The target is an (S)-ureidoglycine aminohydrolase cupin domain-containing protein from Gammaproteobacteria.

Target sequence: MNIEKLIDVNQQNAEKEVYLPDQEKIASGNPEQGIWNVFSSKDEKFNAGIWDSQAGKWQVSYSEDEYCVILEGGSIIHDKDGNTKTVKAGDHFMVPAGFSGDWEVPNYCKKSM

Starting minibinder: DEELERLMAEAERMKAEGAPLRDLLEALYKVIRRAGTLSPSTVMRDKARIRRLLSPEELQAFRAFARSQ

Co-folded model of the target and the binder:
């Protein structure tokens, strides 16, 4: 395989696709989200790309593990017991499958995933 | 997620049977809406499945449809 087959994970290598969580799942704001799917394995079980969100807070329920690297801004992640984790640019962490709670973006968040 | 897989299977069947484009795009958008209530990783995976299912022209139409929602 030639080195030209290597793929940079950046926004220039994918079309931005926008979406919102269901309105019933939004606690505050208008967190319009973007996703740039840069790479997908043939079986679609491994995907890599960029995600961003405008300010807001919405419910999440993870059925998959997700590796996150925060590139810009930050987020506050809430569990169902009222505990929080604040993440900012430079942080990287896993959201394991089975996690559910709220994801909050105070201003803006961009992450690689 | 059983509902997500059901919605995706329905959309795949519609494509194979030659359903009208608008009906197919609506079915695929339901997949993305459901995935969006789960996680960004699920959204990314299912957008990849949609990209593989659709022709370039259909994909462009889907992106325009999604933006108008």
């Amino acid at each position: 395989m030639n080195i030209e087959k290597l793929i940079d994970v950046n926004q220039q290598n994918a079309e931005k696709e926008v979406y919102l969580p269901d309105q019933e799942k939004i606690a505050s704001g208008n967190p319009e989200q973007g996703i740039w799917n840069v790479f997908s394995s043939k079986d679609e079980k491994f995907n890599a790309g960029i995600w961003d969100s405008q300010a807001g807070k919405w419910q999440v329920s993870y059925s998959e593990d997700e590796y996150c690297v925060i590139l810009e801004g930050g987020s506050i992640i809430h569990d169902k017991d009222g505990n929080t984790k604040t993440v900012k640019a430079g942080d990287h962490f896993m959201v394991p499958a089975g996690f559910s709670g709220d994801w909050e973006v105070p201003n803006y968040c961009k992450k690689s995933m | 997620d059983e509902e997500l897989e059901r919605l995706m299977a329905e959309a795949e069947r519609m494509k194979a049977e030659g359903a009208p484009l608008r009906d197919l795009l609506e079915a695929l958008y339901k997949v993305i809406r459901r995935a969006g209530t789960l996680s960004p990783s699920t959204v990314m995976r299912d957008k990849a499945r949609i990209r593989r299912l659709l022709s370039p022209e259909e994909l462009q139409a889907f992106r325009a449809f999604a933006r108008s929602q």

All structures and binding outcomes here are computed predictions rather than measurements.

## Design 1

We mutate binder Ser39 to Arg, Pro40 to Gly, Arg45 to Glu and Arg67 to Ile. Ser39 and Pro40 lie against target Tyr62, with Pro40 also reaching Trp51, Glu66 and Met113. Arg45 forms a salt bridge with target Glu64, and Arg67 grazes Val18.

Predicted affinity decreases sharply, leaving the starting design as the current lead. No reliable pose emerges. Repulsion between Glu45 and the target's acidic residues is plausible, but the four effects cannot be separated.

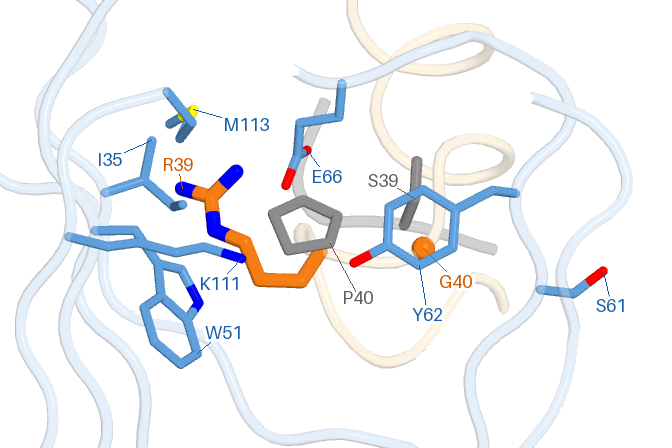
Ser39 to Arg and Pro40 to Gly (old side chains gray, new orange), with target residues including Trp51, Tyr62 and Glu66 in blue. Dashes in these pictures mark polar contacts in a single prediction; the text follows the consensus of the predictions, so the two can differ.

## Design 2

The mutations are Val43 to Asp, Arg51 to Glu, Arg52 to Lys and Arg67 to Lys. Val43 rests on target Tyr19 and Ile35, Arg52 pairs with target Glu44, and the other two make marginal contact.

This design ranks lower and is dropped. Its placement is uncertain, though pressing a charged Asp43 against a hydrophobic patch is one likely cost.

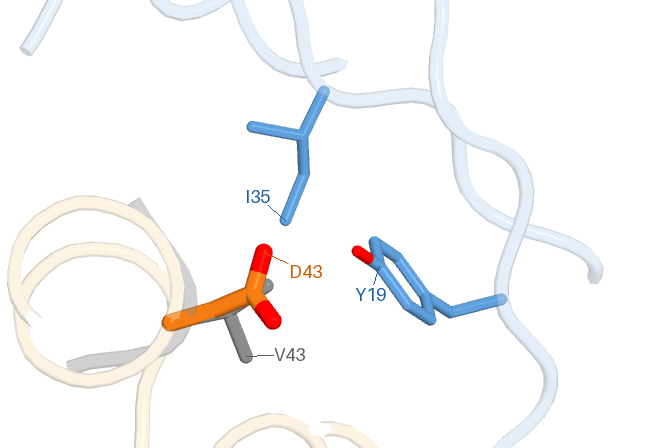
Val43 to Asp, beside target Tyr19 and Ile35.

## Design 3

Next come Gly36 to Ser and Pro40 to Trp. Gly36 just brushes target Tyr19, while Pro40 sits among target Trp51, Tyr62, Glu66 and Met113.

Computed binding goes down, so neither stays. There is no dependable pose to inspect, but tryptophan may be too large for the proline's space.

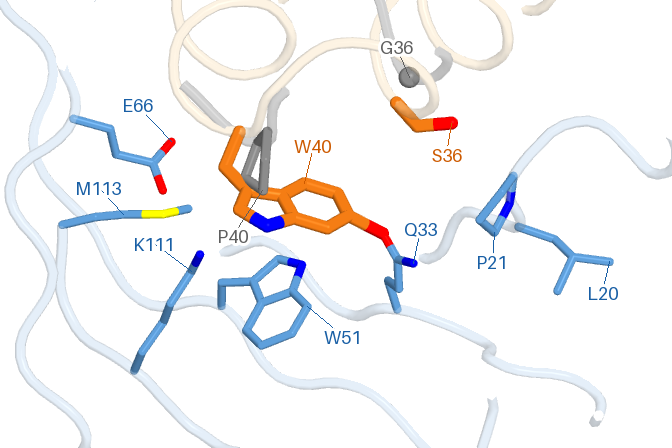
Pro40 to Trp and Gly36 to Ser, with target Pro21, Trp51 and Glu66.

## Design 4

Arg52 to Asp reverses the charge of a residue salt-bridged to target Glu44.

The prediction is essentially unchanged, and the current lead stands. Asp52 now faces a like charge without clear penalty, suggesting that this bridge contributes little.

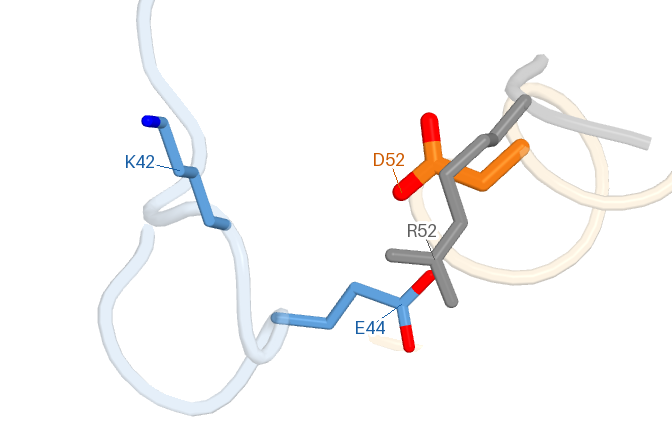
Arg52 to Asp, near target Lys42 and Glu44.

## Design 5

We combine Pro40 to Gly, Thr42 to Glu, Lys47 to His and Ala48 to Arg. Pro40 occupies the site by target Trp51, and Thr42 hydrogen-bonds to target Glu64. Lys47 contacts target Ile35 and pairs with Glu17, while binder Ala48 hardly reaches the surface.

The modelled interaction gets much stronger, and all four enter the current lead. Arg48 hydrogen-bonds to target Asn37, Ser40 and Asn47 and forms a salt bridge with Glu44. The Gly40 backbone bonds to target Glu66. His47 touches target Glu17 without a salt bridge, and Glu42 lies near the like-charged Glu64. Elsewhere, binder Tyr29 engages target Tyr19 and Leu20. The Arg48 network is an attractive explanation, although no mutation is tested alone.

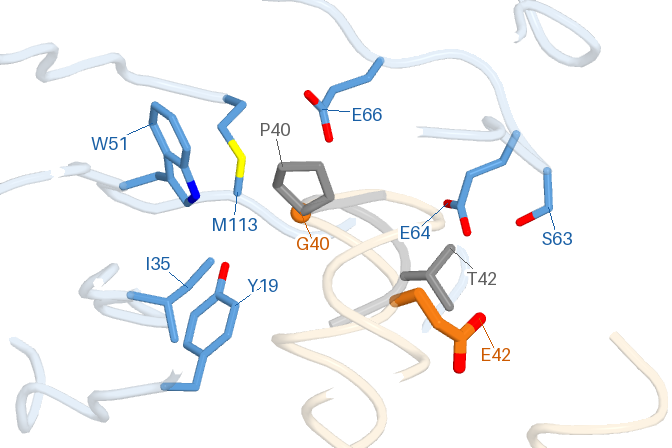
Pro40 to Gly and Thr42 to Glu, with target Trp51, Glu64 and Glu66.

## Design 6

This design carries Ile32 to Ser, Leu38 to His, Arg45 to Thr and Arg52 to Lys. Ile32 leans on target Tyr19, and Leu38 skims the target loop around Tyr62. Both arginines contact target Glu44, with Arg45 also bridging to Glu64.

It ranks about level and is not adopted. Ser32 largely loses its contact, Thr45 hydrogen-bonds to target Asn47, and Lys52 preserves its salt bridge. Gains, including a bridge from binder Arg34 to target Asp22, may offset the losses.

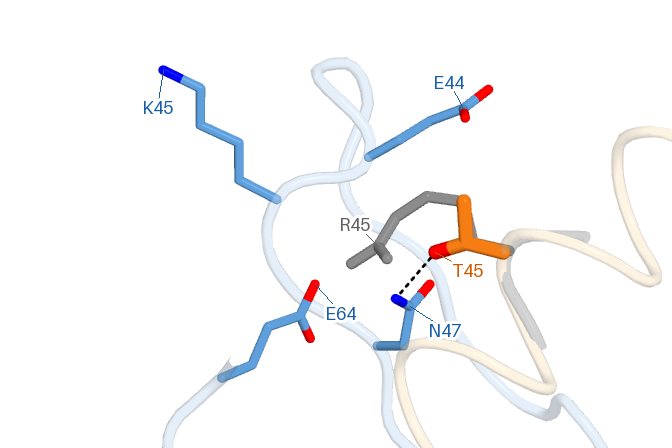
Arg45 to Thr, with target Glu44, Asn47 and Glu64.

## Design 7

Arg33 to Ile alters a helix 2 residue that lies along target Pro21, Asp22 and Gln23, hydrogen-bonding to that loop's backbone.

The design comes out behind in the prediction, so Arg33 stays. Ile33 contacts only Asp22, and the hydrogen bonds disappear. This loop seems to suit a long, polar side chain.

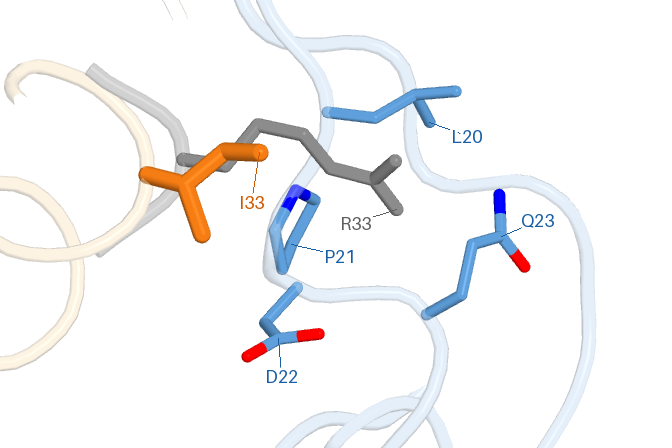
Arg33 to Ile, beside target Pro21, Asp22 and Gln23.

## Design 8

Here we make Arg45 to Tyr and Arg63 to His. These arginines form salt bridges with target Glu64 and Glu17, respectively.

Computed binding goes down steeply, and both mutations are discarded. Tyr45 rests against target Glu44 and His63 hydrogen-bonds to Glu17, but both bridges vanish. Losing two positive charges on an acidic surface may be costly, though Design 6 shows that Arg45 is sometimes replaceable.

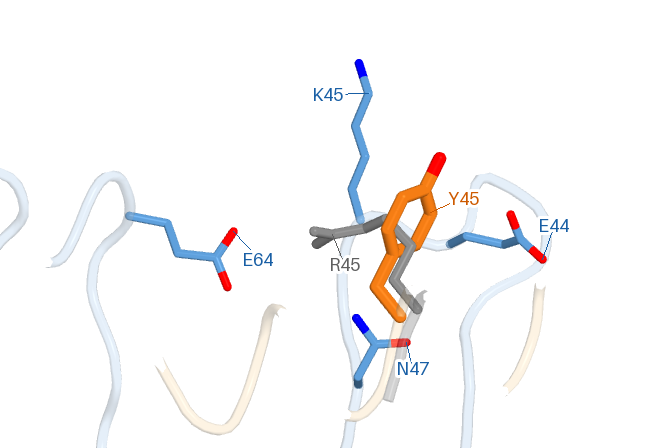
Arg45 to Tyr, with target Glu44, Asn47 and Glu64.

## Design 9

The mutations are Glu2 to Ala, Ile32 to Ala, Leu38 to Arg and Arg51 to Val. Glu2 has no steady partner, Ile32 contacts target Tyr19, and Leu38 is peripheral. Arg51 pairs with target Glu17 and hydrogen-bonds to Asn37.

Predicted affinity decreases, and the current lead holds. Ala32, Arg38 and Val51 make only glancing contacts. Since Design 6 tolerates a small residue at 32, losing Arg51's polar bonds is the likelier cause.

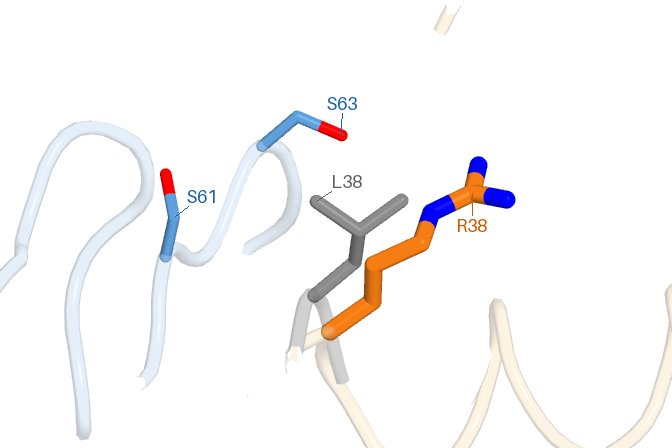
Leu38 to Arg, near target Ser61 and Ser63.

## Design 10

Ile32 to Val accompanies Arg45 to Asn. Ile32 touches target Tyr19, while Arg45 engages target Glu44 and Glu64.

The pair ranks far lower and is set aside. Val32 keeps its contact, Asn45 bonds to target Asn47 instead, and binder Arg51 loses its bridge to target Glu17. Thr45 makes a similar trade in Design 6, so the contacts at 45 alone do not explain the drop.

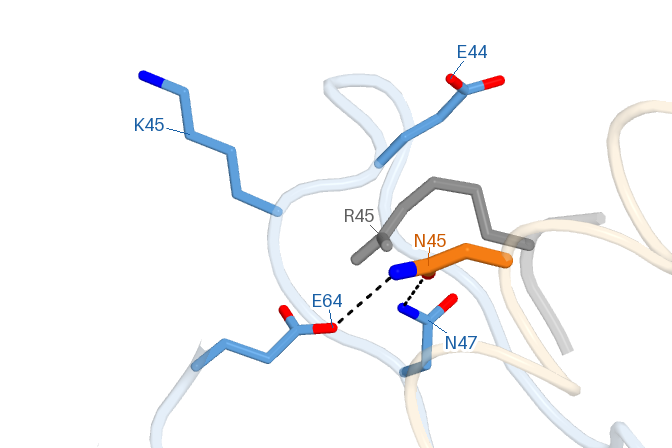
Arg45 to Asn, with target Glu44, Asn47 and Glu64.

## Design 11

We try Arg33 to Tyr, Arg34 to Glu, Thr37 to Val and Leu38 to Phe. Arg33 holds the target's Asp22 loop, and Arg34 lies near target Lys25. Thr37 contacts target Lys25 and Ser61, and Leu38 only skirts the surface.

The modelled interaction gets much weaker, so none is kept. No trustworthy pose reveals why, although Design 7 makes the loss of Arg33 a suspect.

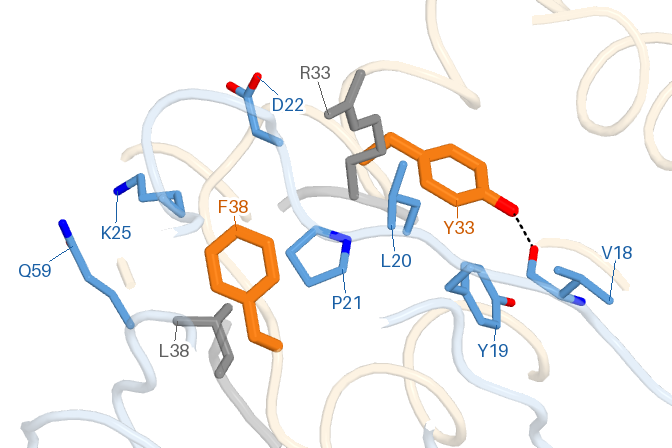
Arg33 to Tyr and Leu38 to Phe, with target Pro21, Asp22 and Lys25.

## Design 12

Met44 to Phe changes a helix 3 residue nestled among target Ile35, Asn37, Asn47, Ala48, Gly49 and Met113.

Predicted affinity decreases greatly, and Met44 stays. Phe44 touches the same residues, but neighboring binder Arg45 loses contact with target Glu44. A rigid ring probably fits this site less well than flexible methionine.

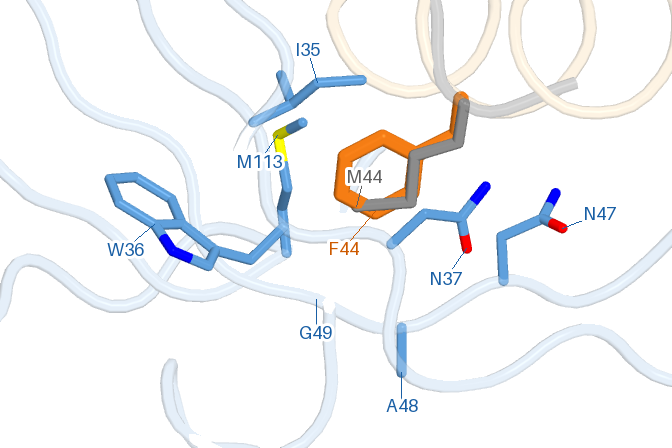
Met44 to Phe, among target Ile35, Asn37 and Met113.

## Design 13

Leu38 to Arg is paired with Val43 to Ile. Leu38 brushes the target's Tyr62 loop, and Val43 sits on target Tyr19 and Ile35.

This design comes out ahead in the prediction and becomes the current lead. Ile43 keeps both partners, Arg38 remains peripheral, and binder Thr37 and Glu42 gain contacts with target Gln59 and Ser63, respectively. Isoleucine may cover the hydrophobic patch more fully, but its effect is not isolated.

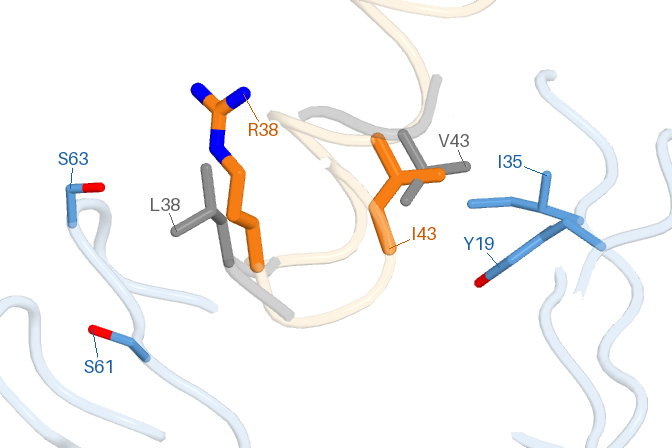
Val43 to Ile and Leu38 to Arg, with target Tyr19, Ile35, Ser61 and Ser63.

## Design 14

We introduce Arg22 to Glu, Met44 to Phe, His47 to Leu and Arg48 to Asn. Arg22 makes no lasting contact, and Met44 fills the site by target Ile35. His47 touches target Glu17, and Arg48 bridges to target Glu44.

Computed binding goes far down, and all four are rejected. Asn48 makes hydrogen bonds but no salt bridge, while Phe44 and Leu47 retain their predecessors' partners. Phe44, damaging alone in Design 12, could explain much of the loss.

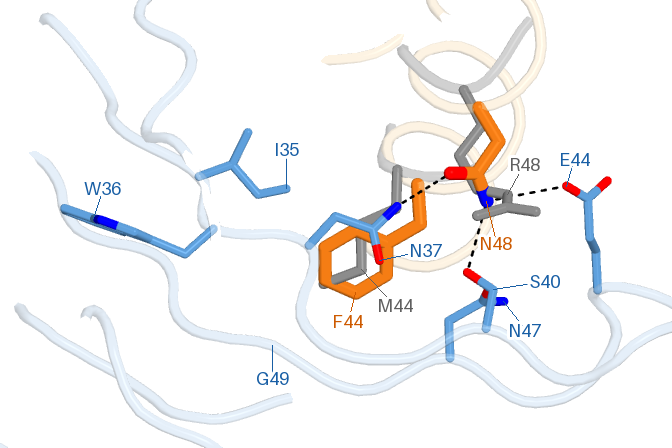
Met44 to Phe and Arg48 to Asn, with target Ile35, Asn37, Ser40 and Glu44.

## Design 15

Gly36 to Ala adds a methyl group in helix 2, where glycine scarcely reaches target Tyr19, Pro21, Gln33 and Trp58.

The design ranks higher and takes over as the current lead. Ala36 settles against target Tyr19 and Pro21. It probably fills a small gap, and alanine's preference for helices may also help.

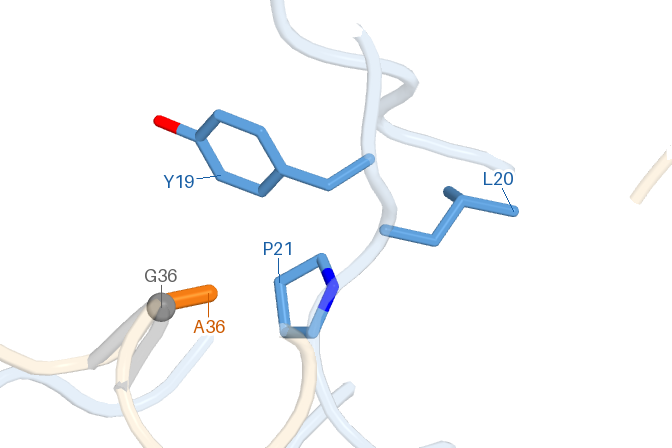
Gly36 to Ala, beside target Tyr19, Leu20 and Pro21.

## Design 16

Tyr29 to Met and Ile43 to Thr change two residues touching target Tyr19. Tyr29 also hydrogen-bonds to the target's Leu20 backbone, and Ile43 contacts target Ile35.

The modelled interaction gets weaker, so neither is retained. Met29 finds no stable partner, while Thr43 keeps its contacts with a smaller, more polar side chain. Either could loosen the packing around Tyr19.

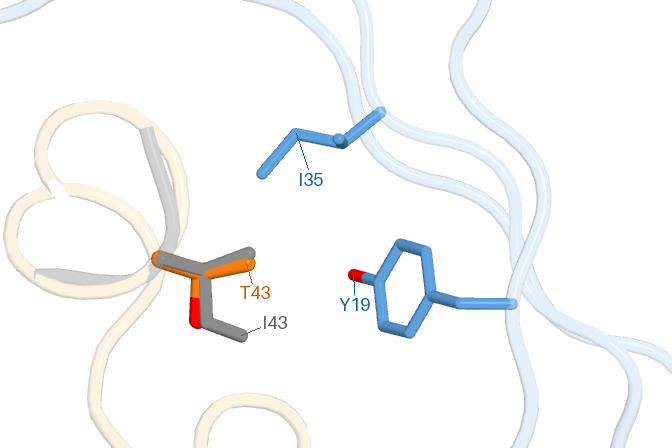
Ile43 to Thr, beside target Tyr19 and Ile35.

## What the predictions favor

Design 15 is the overall best, ranking far above the start in predicted binding. It combines the mutations of Designs 5, 13 and 15.

Final sequence: DEELERLMAEAERMKAEGAPLRDLLEALYKVIRRAATRSGSEIMRDHRRIRRLLSPEELQAFRAFARSQ

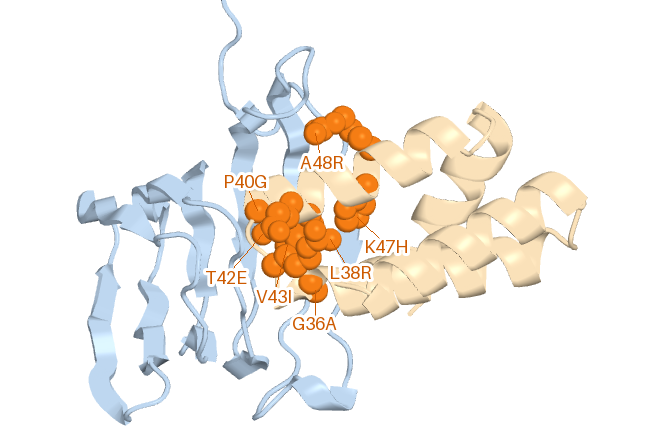
The final complex, with the target pale blue, the binder pale orange and side chains that differ from the start as orange spheres.

The predictions favor close hydrophobic packing around target Tyr19, Pro21 and Ile35, supplied by binder Tyr29, Ala36, Ile43 and flexible Met44. Around this, they favor long, positive hydrogen-bond donors: Arg33 at target Asp22, Arg45 and Arg48 at target Glu64 and Glu44, and Arg51 and Arg63 at target Glu17. Single mutations support Arg33, Ala36 and Met44, whereas the other preferences, including a small residue at 40, are inferred from combinations. Binder positions 38 and 52 appear permissive.

The predictions argue most directly against phenylalanine at binder position 44 and isoleucine at 33. More tentatively, they disfavor bulk at 40, polar or charged residues at 43, and removing the arginines that face target Glu17.